User: Which surface does this minibinder cover on its target, a DUF3368 domain-containing protein from Euryarchaeota?

Target: MVLVDNTVLSNFAKVGRVDLLSKAFEKLFVTEQVKEEFEFGVKRGVLPALPRNFEILRLEEYELDIYNSLRTNLGKGEASCLAIAKNRKIPLLTDDFDARKVANILGVPVSGTVGVLARCVEKNLISKDEGNQILKEMIAKGFYSPISDLDEIL

Starting binder: MSKKERYEEFQKRLSELKEKFNKRVEKIKKKSKKKSKKDVEEIEYKLQFIRDYFSFKDYFRANEDIDEETFKRYLERYEILVFRILKQ

The two are predicted to dock like this:
């Protein structure tokens, strides 16, 4: 089971491959705040509609102190993900560098778009050539990738 | 070895590699007076990505039965990626 923030979700949505997130992991969660952020992109016409198979998590009362502390430096989506991920011991998918740094401080396992693509190739859900084509398309659409070829990590 | 012993051995080796990696990065930072702030930041970005990638895989590996050969290949791949980044 993993939490997904808007950075990763939008990268897959922009290339029409949100299906790979669902295939790579048994259970996927987004927070209410992430859903709101994604749907704002849908309303502005820059993202396709979110598939209905994502389970939506809500902040619990005992998660609000961490959430509010994180909000001083992070957006609603990142802060909600990190608060829930920390408290419920759920790994997080984000491409936001600041959110990844906080995840490491909090002891939350963290990965992102490239890690999901690599996992899909390792699980034989797509070929490495298909994975590299998807990565290239994501970069062309604005994803700032740490690598340009999955061979660098596979 | 039991699953628990293989997991603990992997965690120990990964921790040792992370420590060597961090020491190497600090040496590069000290000797990189010629490199721009942007160049150092790009190196740190890639290194953080590699650390996160393997820590995340290790989280999921702990719930799977991983044989000794797969475990060794995983560590070897991590070492290779670290060396590539440090050679830049």
């Amino acid at each position: 089971m993993v939490l997904v923030d808007n950075t990763v979700l939008s990268n897959f949505a922009k290339v029409g491959r949100v299906d790979l997130l669902s295939k790579a992991f048994e259970k996927l969660f987004v927070t209410e705040q992430v859903k709101e952020e994604f749907e704002f992109g849908v309303k502005r016409g820059v993202l396709p509609a979110l598939p209905r198979n994502f389970e939506i998590l809500r902040l619990e009362e005992y998660e609000l102190d961490i959430y509010n502390s994180l909000r001083t430096n992070l957006g609603k989506g990142e802060a909600s993900c990190l608060a829930i991920a920390k408290n419920r011991k759920i790994p997080l998918l984000t491409d936001d560098f600041d959110a990844r740094k906080v995840a490491n401080i909090l002891g939350v396992p963290v990965s992102g778009t490239v890690g999901v693509l690599a996992r899909c190739v390792e699980k034989n859900l797509i070929s490495k050539d298909e994975g590299n084509q998807i990565l290239k398309e994501m970069i062309a659409k604005g994803f700032y990738s740490p690598i340009s070829d999955l061979d660098e990590i596979l | 070895m039991s699953k628990k012993e293989r997991y603990e051995e992997f965690q120990k080796r990964l921790s040792e590699l992370k420590e060597k990696f961090n020491k190497r990065v600090e040496k590069i930072k000290k000797k990189s007076k010629k490199k721009s702030k942007k160049d150092v930041e790009e190196i740190e970005y890639k290194l953080q990505f590699i650390r996160d990638y393997f820590s995340f895989k290790d989280y999921f590996r702990a719930n799977e039965d991983i044989d000794e050969e797969t475990f060794k290949r995983y560590l070897e791949r991590y070492e290779i990626l670290v060396f590539r980044i440090l050679k830049q």

Model: Mainly through its second helix, it covers a largely hydrophobic stretch running from target Phe97 and Pro146, past Val114 and Ile153, to Phe25 and Pro91. Target Arg100, Asn104 and Glu122 offer polar partners. All structures and effects here are computational predictions, not measurements.

User: What do K18Y and R51Y do to the binder?

Model: Neither Lys18 in helix 1 nor Arg51 in helix 2 steadily touches the target. The mutant scores above the start and becomes the current lead. Tyr51 rests against target Asn104 while Tyr18 finds no partner, so the added packing may help, though neither substitution is tested alone.

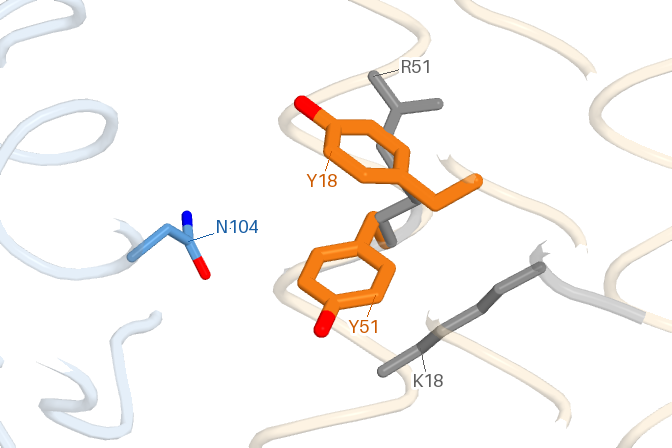
R51Y and K18Y with target Asn104, showing old side chains in gray, new ones in orange and target residues in blue. Each close-up shows one of several predicted models, with close polar atoms joined by dashes; the text follows the consensus of the predictions, so the two can differ.

User: What about adding K46M, Y51Q and D52V?

Model: Lys46 grazes target Pro146, Tyr51 meets target Asn104, and Asp52 engages target Arg100, Asn104 and Val110. The combination is predicted to be strongly deleterious and is dropped. No reliable pose emerges; losing Asp52's salt bridge and hydrogen bond is one possible cause.

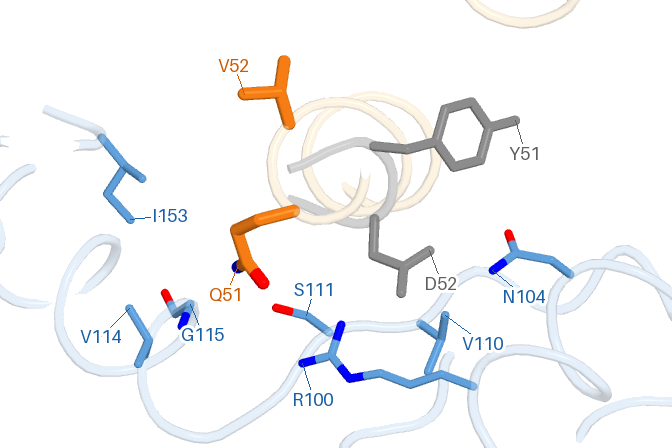
D52V and Y51Q overlaid on the lead's pose, near target Arg100, Asn104 and Val110.

User: And E42G with Y53R?

Model: Glu42 hydrogen-bonds to target Tyr144, while Tyr53 bonds to target Glu122 and covers target Gly115, Ala118 and Ile153. This mutant scores below the current lead. Arg53 forms a salt bridge with Glu122 but leaves Gly115 and Ala118, and Gly42 loses contact. The charge pair probably cannot offset lost packing and a helix-loosening glycine.

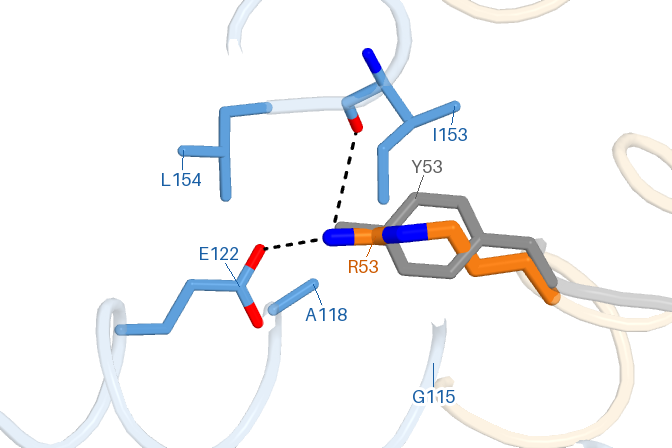
Y53R with target Gly115, Ala118, Glu122 and Ile153.

User: How does F56L fare?

Model: Phe56 nestles among target Phe25, Pro91, Leu93 and Pro109 through Ser111. Leucine is predicted to destabilize the complex. It makes no lasting contact, and binder Tyr45, Phe49 and Tyr51 also lose interactions, suggesting that the large ring seats the whole helix.

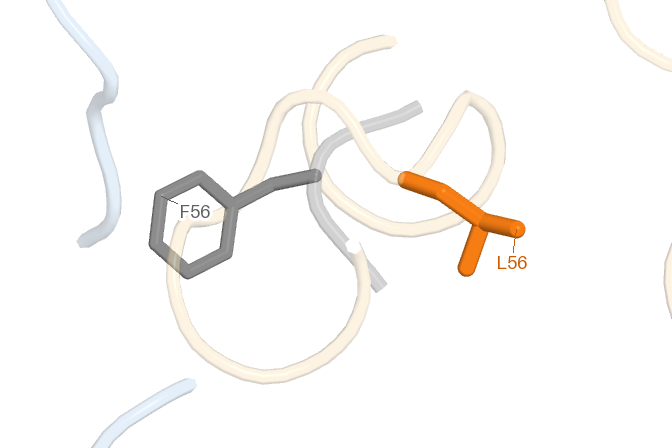
F56L with the old binder overlaid on the new pose and no target residue close enough to draw.

User: What does L47V do?

Model: Leu47 lies in helix 2 without a steady target partner. The substitution is predicted to be neutral and is not kept. Val47 also stays clear, which likely explains the indifference. Elsewhere, binder Glu44 gains contact with target Phe97, and binder Tyr45 loses its hydrogen bond.

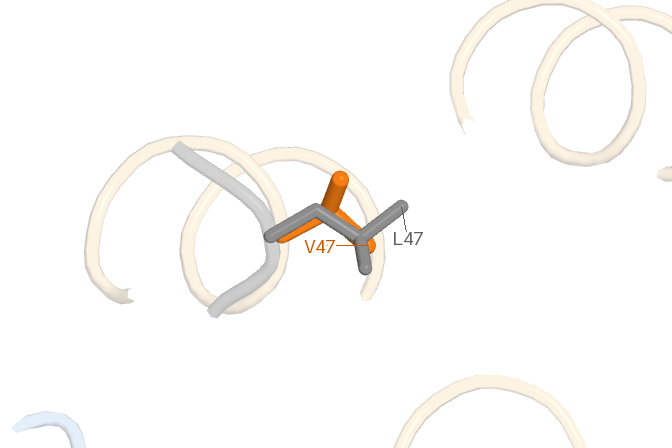
L47V, with no target residue near enough to show.

User: What about E42Y, F49Q and F60A?

Model: Glu42 bonds to target Tyr144. Phe49 sits against target Val114, Pro146, Ile147 and Ile153, and Phe60 against target Val2, Phe25, Pro91 and Arg119. Together, the substitutions score below the current lead. Tyr42 leans on Tyr144 and Gln49 hydrogen-bonds to target Arg100, but Ala60 only brushes Arg119. Lost hydrophobic cover plausibly outweighs the gains.

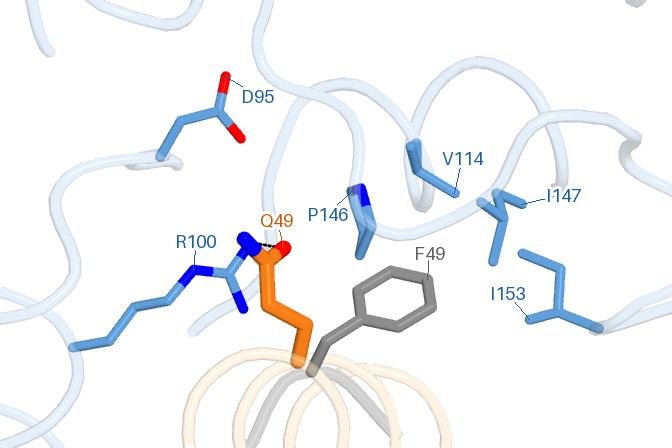
F49Q with target Arg100, Val114, Pro146, Ile147 and Ile153.

User: And E42L with F56I?

Model: These replace the glutamate bonded to target Tyr144 and the ring beside target Pro91 and Leu93. The pair is predicted to destabilize the complex severely, and no dependable pose is found. As with leucine, a smaller aliphatic side chain may fill Phe56's site poorly, though E42L could contribute.

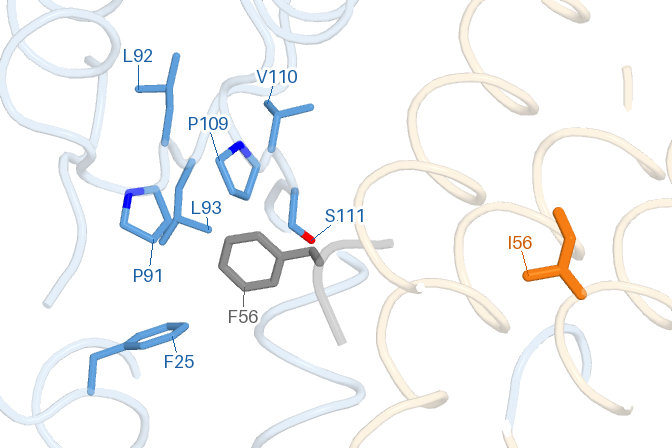
F56I overlaid on the lead's pose, among target Phe25, Pro91, Leu93 and Pro109.

User: What happens with Q48V?

Model: Gln48, in helix 2, lies against target Phe97. The mutant scores far above the current lead and replaces it. Val48 keeps Phe97 and adds packing against target Arg100. A compact nonpolar group probably suits that ring and the arginine's hydrocarbon stem better than an amide does.

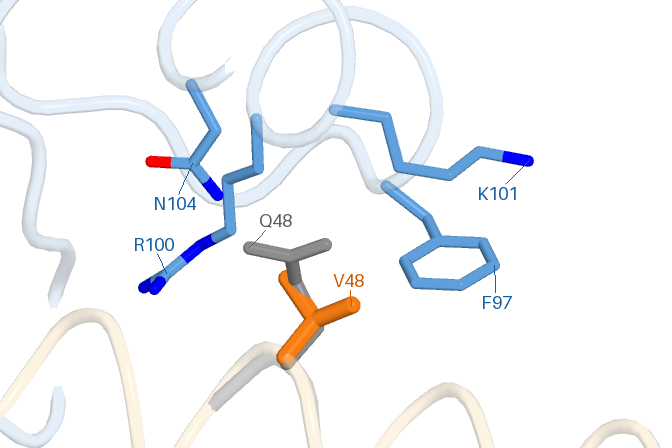
Q48V with target Phe97, Arg100, Lys101 and Asn104.

User: What about Y45R?

Model: Tyr45 contacts target Phe97, Tyr144 and Pro146 and hydrogen-bonds to the Tyr144 backbone. Arginine is predicted to be strongly deleterious here. It retains only Phe97, and binder Val48 loses target Arg100. In this background, the flexible chain apparently cannot replace the ring against the target's loop.

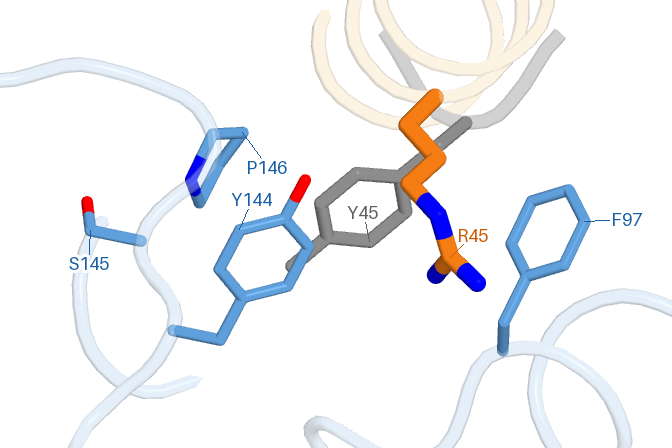
Y45R with target Phe97, Tyr144 and Pro146.

User: How do K46Q and I66F fare?

Model: Lys46 skims target Pro146, and Ile66, in a binder loop, has no steady target contact. This mutant scores far below the current lead. Gln46 hydrogen-bonds to the Pro146 backbone and Phe66 remains off the interface, so the contacts do not explain the drop.

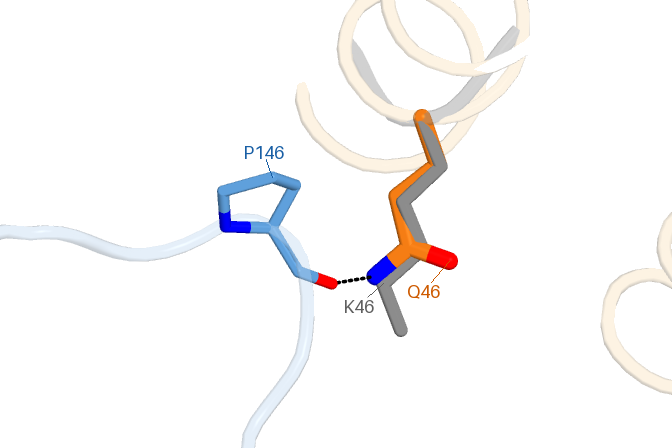
K46Q beside target Pro146.

User: And E44A with F60Y?

Model: Glu44 grazes target Phe97, while Phe60 covers target Val2, Phe25, Pro91 and Arg119. The pair is predicted to destabilize the complex greatly. Ala44 still grazes Phe97; Tyr60 bonds to the backbone of target Met1 but loses Val2 and Arg119. Its hydroxyl may displace the ring, although that substitution is not isolated.

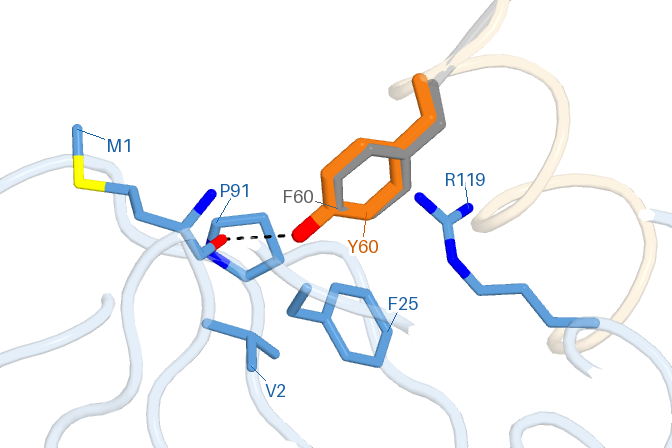
F60Y with target Met1, Val2, Phe25, Pro91 and Arg119.

User: What about R13E with Y45R?

Model: Arg13, in helix 1, has no steady partner, and Tyr45 spans target Phe97, Tyr144 and Pro146. The result scores far below the current lead. Glu13 stays off the interface and Arg45 again holds only Phe97, pointing to the same loss of loop contacts.

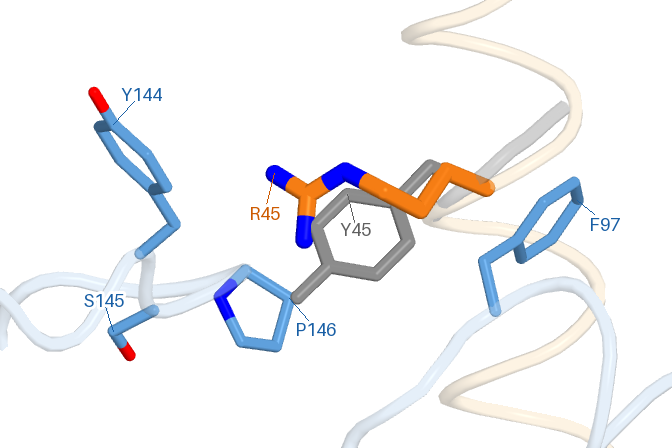
Y45R near target Phe97, Tyr144, Ser145 and Pro146.

User: What do V48K, F49Y and L81H do?

Model: Val48 touches target Phe97 and Arg100, Phe49 occupies the patch around target Val114, and Leu81 in helix 3 brushes target Glu152 and Ile153. The set is predicted to be deleterious. Hydrogen bonds form from Lys48 to target Asn104, Tyr49 to target Asp95 and nearby backbone, and His81 to the target's C-terminal backbone, while binder Tyr45 loses its own. Burying polar groups may cost more than these bonds return.

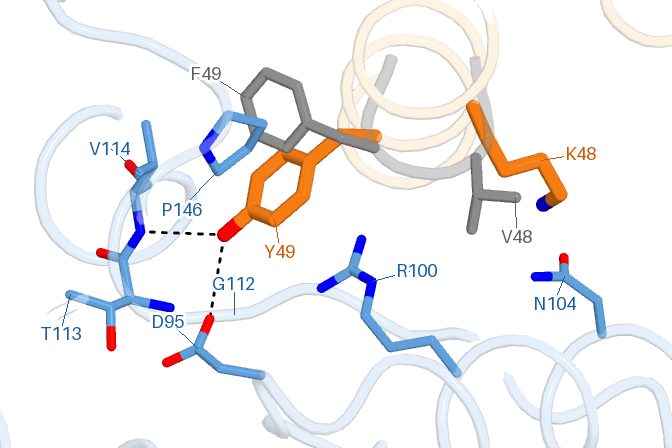
F49Y and V48K with target Asp95, Arg100, Asn104 and Val114.

User: And E44I, Y45R and F49I?

Model: Glu44 skims target Phe97, Tyr45 spans target Phe97, Tyr144 and Pro146, and Phe49 meets target Val114, Pro146, Ile147 and Ile153. Predicted to stabilize the complex, this mutant becomes the current lead. Ile44 has no steady contact, but Arg45 now packs against all of tyrosine's partners, and Ile49 trades Ile153 for Phe97. Binder Lys46 settles on Pro146 and Ile147 and forms a salt bridge with target Glu152, although binder Val48, Tyr51 and Phe60 shed some contacts. The smaller Ile49 perhaps lets the helix sit in a way that suits arginine, but no substitution can take sole credit.

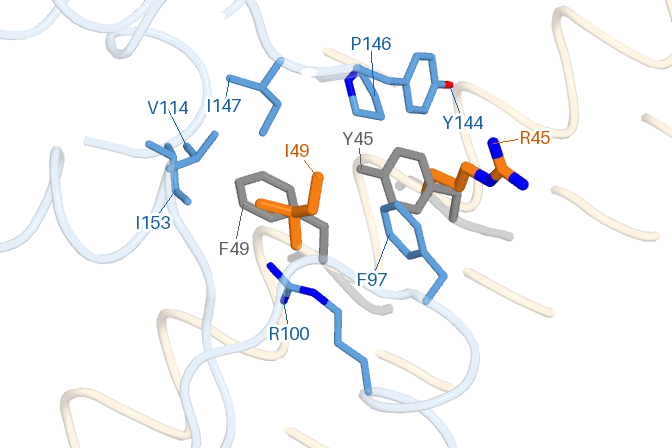
F49I and Y45R with target Phe97, Val114, Tyr144, Pro146 and Ile147.

User: What about D39K, K46Q and Y53F?

Model: Asp39 has no steady partner, Lys46 pairs with target Glu152, and Tyr53 hydrogen-bonds to target Glu122 and the backbone of target Arg119. The mutant scores far below the current lead. Lys39 stays clear, Gln46 swaps the salt bridge for a backbone bond to target Pro146, and Phe53 keeps most packing but no hydrogen bonds. Either polar loss could matter.

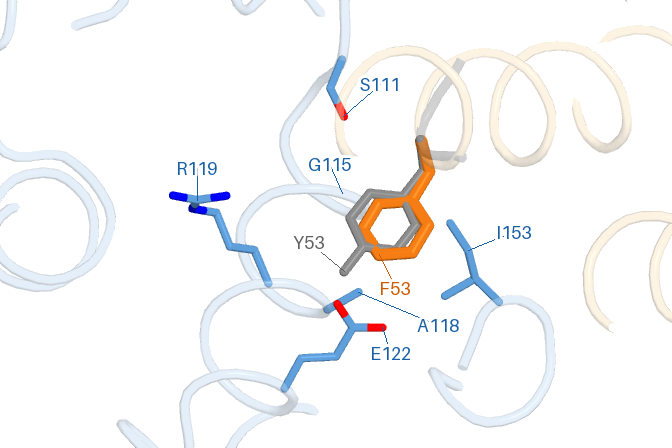
Y53F with target Gly115, Ala118, Arg119, Glu122 and Ile153.

User: Which design is best overall?

Model: The one carrying K18Y, E44I, Y45R, Q48V, F49I and R51Y, which scores far above the start and has a confidently predicted interface.

Final binder: MSKKERYEEFQKRLSELYEKFNKRVEKIKKKSKKKSKKDVEEIIRKLVIIYDYFSFKDYFRANEDIDEETFKRYLERYEILVFRILKQ

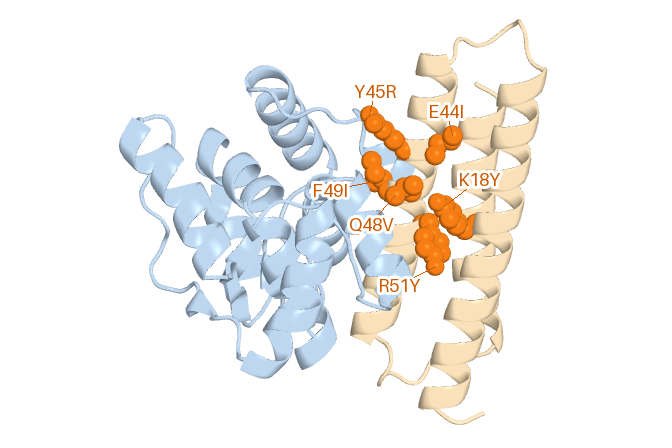
The final complex, with the target pale blue, the binder pale orange and side chains that differ from the start as orange spheres.

User: What does this target want from a binder?

Model: The predictions favor a helix with a hydrophobic face: binder Phe56 and Phe60 over target Phe25 and Pro91, a compact valine at 48 against target Phe97, and a nonpolar residue at 49 by target Val114. Binder position 45 should reach target Tyr144 and Pro146, which tyrosine does and arginine manages only alongside Ile44 and Ile49.

Around that face, they favor keeping binder Asp52 with target Arg100, binder Tyr53 with target Glu122, and binder Lys46 with target Glu152, though this evidence comes from combined substitutions. They disfavor smaller aliphatic residues at 56 and, less certainly, polar groups at 48 and 49 or alanine or tyrosine at 60. Mutants that gain hydrogen bonds while giving up hydrophobic packing tend to score lower.